Substitutions in a minibinder against a Dabb family protein

Target, a Dabb family protein from Actinomycetota (possibly one domain of it): MIRHTVAWKFREGVDAQTEYSVLEELSRFPEEFPAMRGWTIGPNLSDRDDTYTHAFTVDFDTEDELQAYLRSEQHEMYVATRWREVVAARAIVTLEILG

Starting binder, 82 residues: SVIEEMFRIFDRFREVMLERIEEGRAKISREEVERAVERLKERLRRRGPKKAASLFVWLLVKYLSREEAREFARRLVAVLRR

In silico complex, binder last:
């Protein structure tokens, strides 16, 4: 099982309406990518670190399924259009869950 | 002030959610609504308007229809520009 986590910070010019739209769009990903398991998204509530404002995490059964998602046209188009326009910084962590 | 106006926005959200629960149209319980509003107000007091707004926007995505959520988001944008 592969756990893929993305944390990001919105650009300073992003307002609440745009933030709403991005969160809504990302929340549709489990419907667009049936291989996704355990989709979780929300604002960073940490009192200890506010480098990133939001994160999502999602699981895939195999690394091949993760790579298929990352290379999909749907994912690449979203990254090239919406994501680049609204995200100032991001961190990606991908790990294996050993059973 | 910005803080007072955000408290009013959060109280309006509570009223809307409770009405939806009474009408059988909500995905959240009364107890969860009250806890969420308390968390919003506490986050507003402790961490300020921007951080409370982000939590609120996520609650709008999760629990309201798109039309009602957009109206709250518009009010929030207007308040935060002051």
């Amino acid at each position: 099982m592969i756990r893929h986590t993305v944390a990001w910070k919105f650009r300073e010019g992003v307002d609440a309406q745009t933030e709403y739209s991005v969160l809504e769009e990302l929340s549709r990903f489990p419907e667009e990518f049936p291989a996704m398991r355990g989709w979780t998204i929300g604002p960073n509530l940490s009192d200890r670190d506010d480098t990133y404002t939001h994160a999502f995490t999602v699981d895939f059964d195999t690394e091949d399924e993760l790579q298929a998602y990352l290379r999909s046209e749907q994912h690449e188009m979203y990254v090239a259009t919406r994501w680049r326009e609204v995200v100032a910084a991001r961190a990606i962590v991908t790990l294996e869950i050993l059973g | 002030s910005v803080i007072e106006e955000m408290f009013r926005i959060f109280d309006r959200f509570r009223e809307v959610m409770l009405e939806r629960i009474e009408e059988g149209r909500a995905k959240i319980s009364r107890e969860e609504v009250e806890r969420a509003v308390e968390r919003l107000k506490e986050r507003l007091r402790r961490r300020g308007p921007k951080k409370a707004a982000s939590l609120f926007v996520w609650l709008l995505v999760k629990y309201l229809s798109r039309e009602e959520a957009r109206e709250f988001a518009r009010r929030l944008v207007a308040v935060l520009r002051r």

The target site combined a helix (A16, Q17, E19, Y20, L23, E24), a strand (I41 to P43) and an acidic loop (N44 to D50). The starting binder met the target helix with its own helices 3 and 4, laid W58 against the strand, and faced the loop with R43, R46, R47 and K51. All structures and binding outcomes here came from computation, not experiment. Residues belong to the binder unless marked as the target's.

1. R47T, V57W, R74T and V77R together ranked far worse than the start. No reliable binding pose emerged. V57 had nestled against target A16, E19 and Y20, where tryptophan may have been too bulky, and threonine could not replace the salt bridge from R47 to target D47.

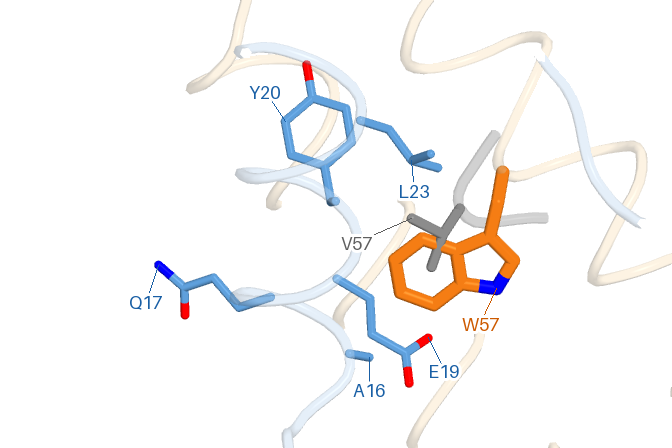
V57W beside target A16, Q17, E19, Y20 and L23, with the old side chain gray, the new one orange and target residues blue. Here and below, any dashes link polar atoms that lie close in one sampled model; the discussion ignores those that don't recur across predictions.

2. The mutant with R66G, R70E, R74E and L76I ranked better and became the running best. R66 had formed a salt bridge with target E24 but sat near the like charge of target R28. Glycine removed both and hydrogen-bonded to target Y20 through its backbone. E70 gained contact with that tyrosine, despite lying near acidic target E24, while E74 hydrogen-bonded to target Q17 and I76 stayed against target A16. A closer fit around the tyrosine plausibly helped, though no substitution was isolated.

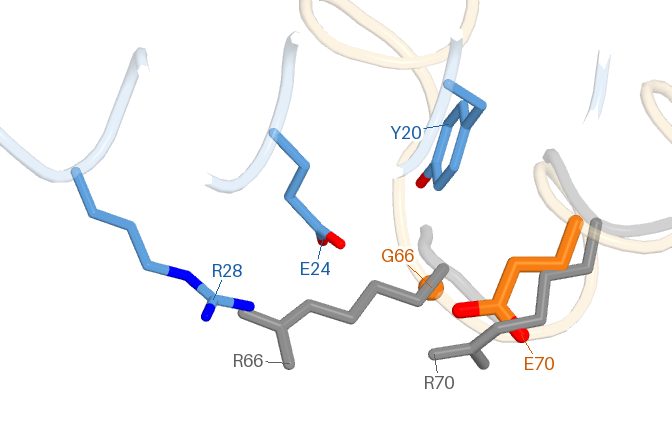
R66G and R70E with target Y20, E24 and R28.

3. L60M with E74V ranked far worse than the running best. Methionine still met target Y20, but valine could not hydrogen-bond to target Q17 and hardly reached it. G66 and E70 also lost target Y20, and V61 lost target E24, suggesting a wider loosening.

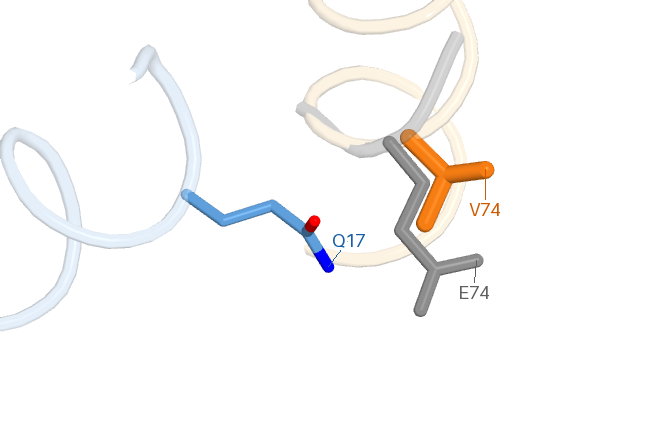
E74V beside target Q17.

4. Combining R43W, L55N, V61L and I76L gave a mutant that ranked far worse. W43 still lay against target L45, L61 against target Y20, L23 and E24, and L76 against target A16, while position 55 stayed peripheral. E74 lost its hydrogen bond to target Q17, but the contacts otherwise explained little.

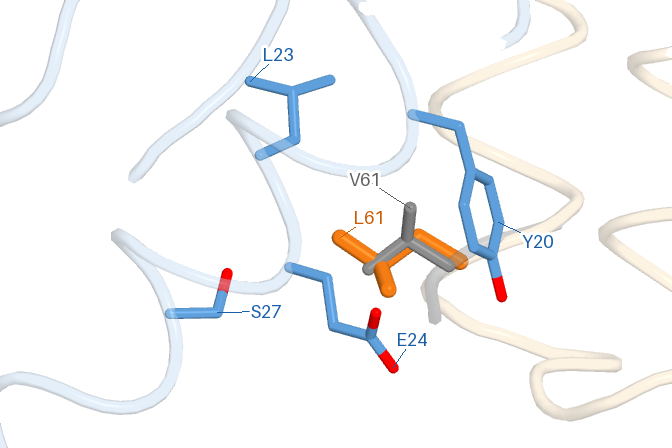
V61L among target Y20, L23, E24 and S27.

5. E74R plus V77A ranked better, and this mutant took over as the running best. R74 rested against target Q17 without the earlier hydrogen bond, so that bond was evidently dispensable. V77 had touched target D15, A16 and Q17, whereas alanine kept only D15, and A73 gained target Y20. The smaller residue may have let helix 4 settle, or arginine may have suited the acidic surroundings.

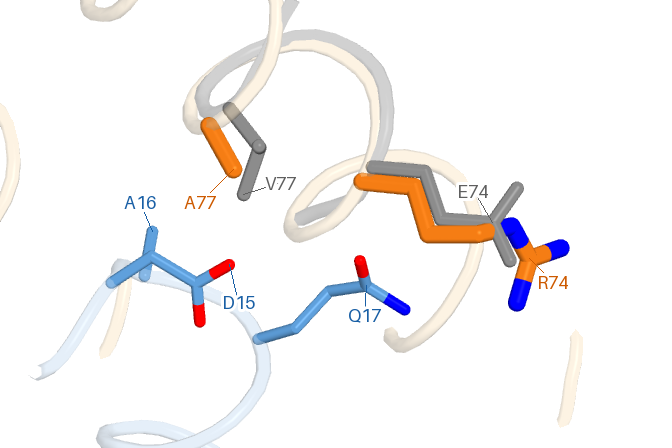
V77A and E74R beside target D15, A16 and Q17.

6. R43H, R46K, R47K and V61I ranked far worse as a set. H43 lost arginine's hydrogen bond to the backbone of target N44, and K46 lost the salt bridge to target D47. K47 kept its own bridge, but its backbone partner shifted from target S46 to L45. I61 lost target E24, and the G66 hydrogen bond disappeared. Arginine's reach and multiple donors may have suited this loop.

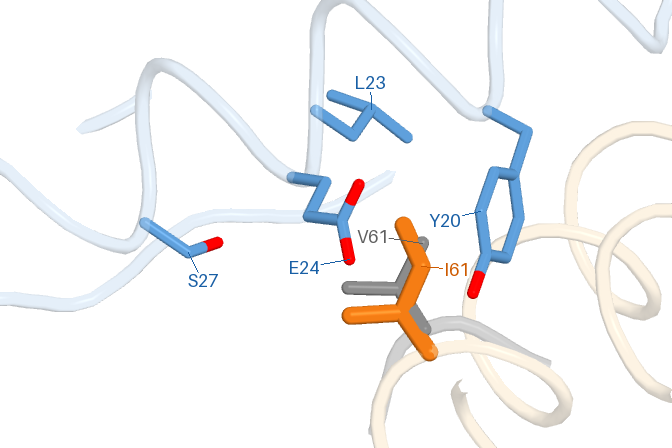
V61I among target Y20, L23, E24 and S27.

7. With R47K, V57I, E70R and A77V, the design ranked worse. R70 gained a salt bridge to target E24, V77 regained target A16 and Q17, and I57 kept valine's partners. However, K47 retained only its salt bridge, and both G66 and A73 lost target Y20. The larger residues at 57 and 77 may have propped the helices apart.

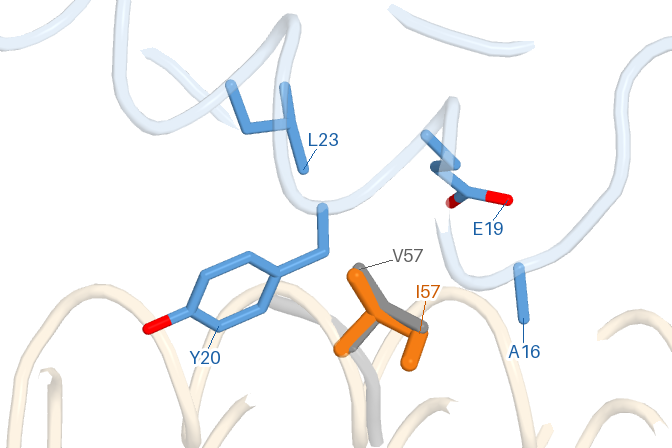
V57I beside target A16, E19, Y20 and L23.

8. A36E, V57A, A73L and A77V produced a mutant that ranked far worse. Position 36 remained off the interface. A57 lost target A16 and E19, while L73 reached target A16 and V77 reached target Q17. K50 found target V14 and E19, but G66, E70 and R74 lost their contacts. Moving bulk from 57 to 73 apparently did not preserve the fit.

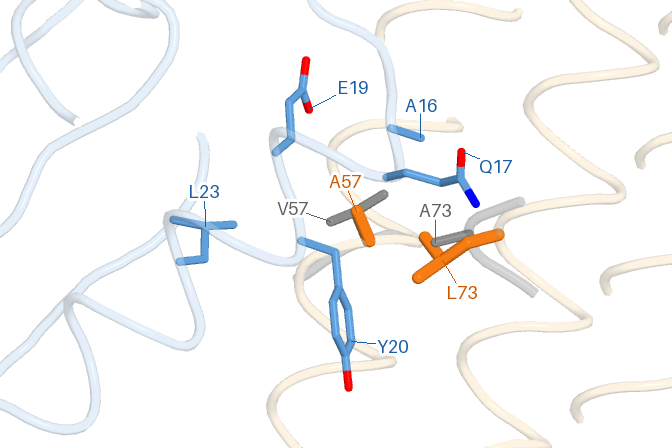
A73L and V57A with target A16, Q17, E19, Y20 and L23.

9. The pair V57I and L60A ranked worse. Isoleucine again kept valine's partners, but alanine only grazed target Y20. Losing leucine's hydrophobic cover over the ring was a likely cost, although I57 could have contributed.

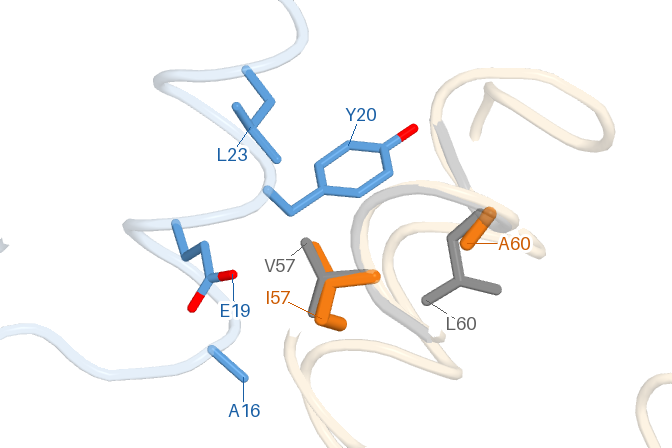
V57I and L60A with target A16, E19, Y20 and L23.

10. A73V and R74W also ranked worse. V73 added contact with target A16, but V57 and I76 both lost that residue, as though valine had wedged them away. W74 only brushed target Q17, and the G66 hydrogen bond was gone.

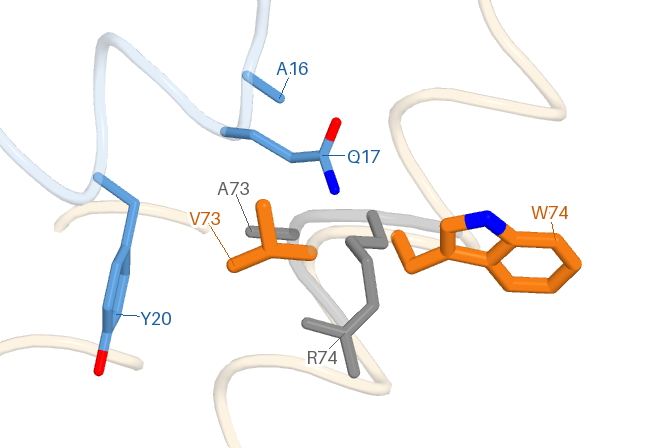
A73V and R74W beside target A16, Q17 and Y20.

11. R43I with A73K ranked far worse. The complex could not be modelled with confidence. Isoleucine lacked a side-chain donor for the backbone of target N44, and lysine probably crowded the space alanine had occupied against target Q17 and Y20.

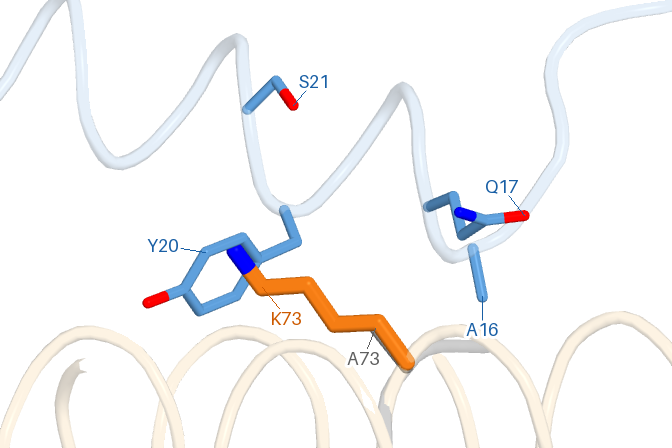
A73K laid onto the earlier design's pose, with target A16, Q17, Y20 and S21.

12. The V57T, W58Y mutant ranked far worse. Threonine, shaped like valine but polar, lost target E19. Tyrosine still covered target G42 and P43 but missed target L23, which tryptophan had reached, and G66 lost its hydrogen bond. Both substitutions probably weakened the hydrophobic center.

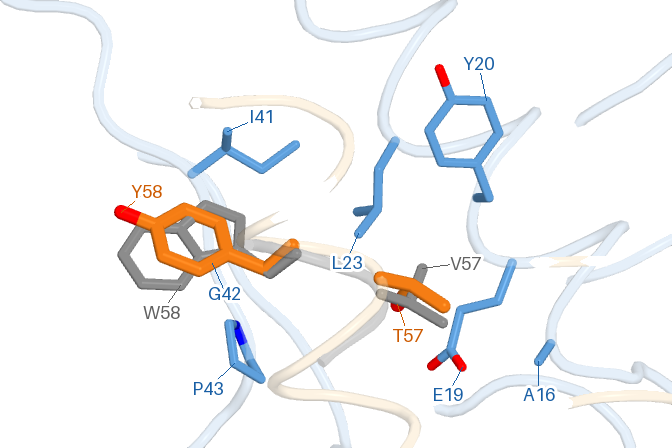
W58Y and V57T with target A16, E19, Y20, L23 and I41 to P43.

13. Together, A69K, E70F, A73M and A77V ranked far worse. No dependable pose was found. Positions 69, 70 and 73 had all touched target Y20, and 77 had touched target D15, so enlarging them all likely overfilled this face of helix 4.

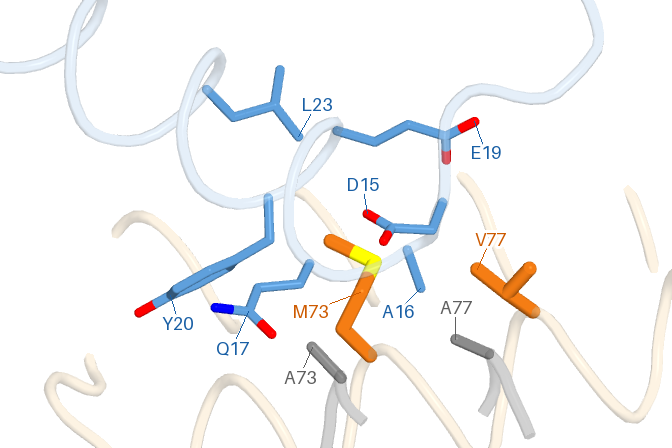
A73M and A77V with target D15, A16, Q17, E19, Y20 and L23.

14. R43V, K51N, V57Y and A73Q likewise ranked far worse. The binder's placement was uncertain. The substitutions removed the groups that had bonded to target N44 and D50 and added bulk facing the target helix, either of which could have been responsible.

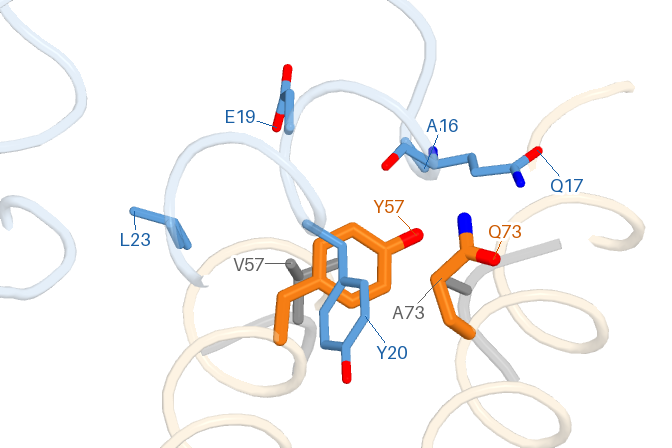
V57Y and A73Q with target A16, Q17, E19, Y20 and L23.

15. A mutant carrying R25K, V57I, W58Q and A78E ranked worse. Positions 25 and 78 made no lasting target contact, and I57 kept valine's partners. Q58 lost target L23 but stayed against target G42 and P43 and hydrogen-bonded to the backbone of target I41, perhaps partly compensating. S54 gained target P43, while R43, K51 and G66 lost their polar links.

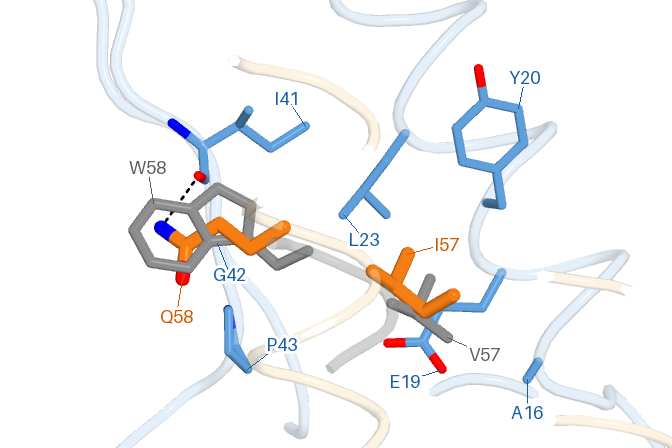
W58Q and V57I with target A16, E19, Y20, L23 and I41 to P43.

16. S54N, L55F, L60M and S65V ranked worse in combination. S54 had hydrogen-bonded to target E19, whereas asparagine leaned on target H54 instead. M60 kept target Y20, and F55 and V65 remained marginal. K50 gained a salt bridge to target E19, but V57 lost target A16 and E19, and R43 lost its hydrogen bond, suggesting that the binder had shifted.

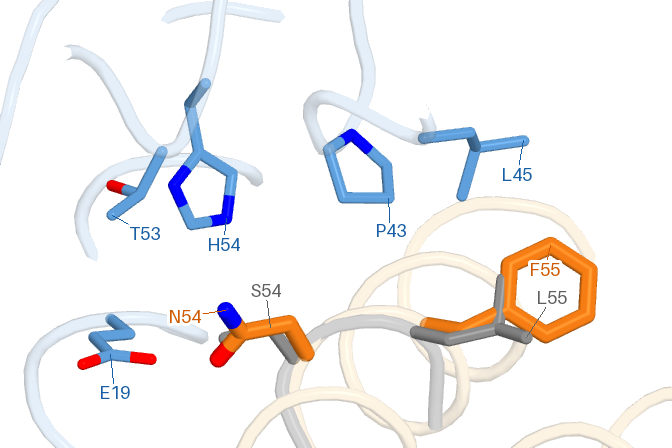
S54N and L55F with target E19, P43, L45, T53 and H54.

17. R39L with A73Y ranked far worse. The prediction gave no trustworthy pose. R39 had only skimmed target L45, making tyrosine in the tight space by target Q17 and Y20 the likelier cause.

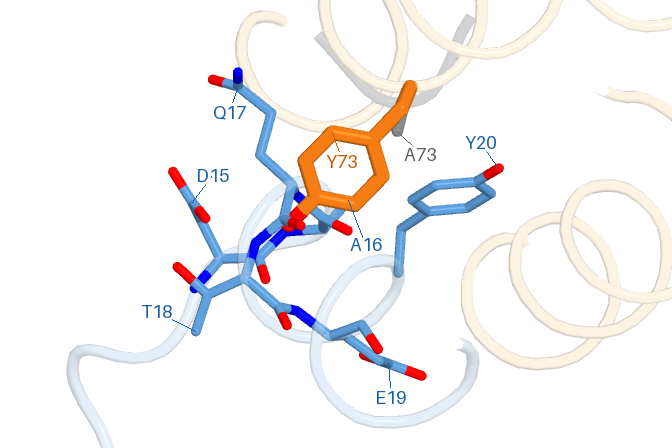
A73Y laid onto the earlier design's pose, with target D15 through Y20.

The overall best was mutant 5, which carried R66G, R70E, L76I and V77A, with position 74 back at its original arginine. It ranked far better than the start, and its interface was predicted with confidence.

Final sequence: SVIEEMFRIFDRFREVMLERIEEGRAKISREEVERAVERLKERLRRRGPKKAASLFVWLLVKYLSGEEAEEFARRIAAVLRR

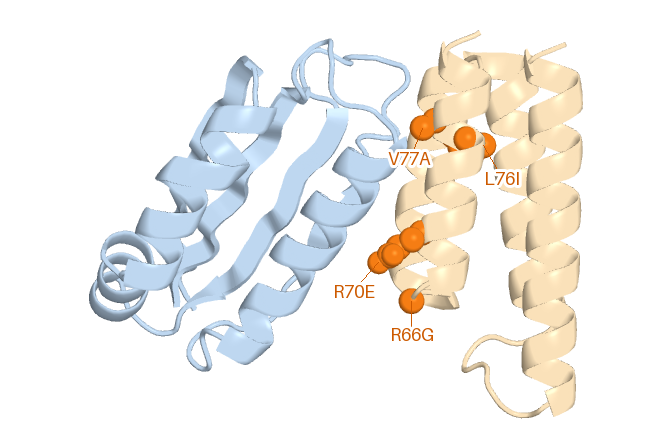
The final complex, with the target pale blue, the binder pale orange and side chains differing from the start as orange spheres.

The predictions favored a close fit around target Y20, supplied by V57, L60, V61, the G66 backbone, A69, E70 and A73. Valine appeared to suit 57 and 61, and alanine 73, since every mutant replacing them ranked worse, though always alongside other substitutions. Farther along the target helix, the preferred arrangement put R74 against target Q17, I76 against target A16, a small A77 against target D15 and S54 within hydrogen-bonding reach of target E19. The target strand and L23 appeared to want a broad aromatic such as W58, and the acidic loop long, positive donors: arginines at 43, 46 and 47 and lysine at 51. The predictions argued against extra bulk at 57 or 73, trimming the hydrophobic center, and accepting a new salt bridge at the expense of the fit around target Y20.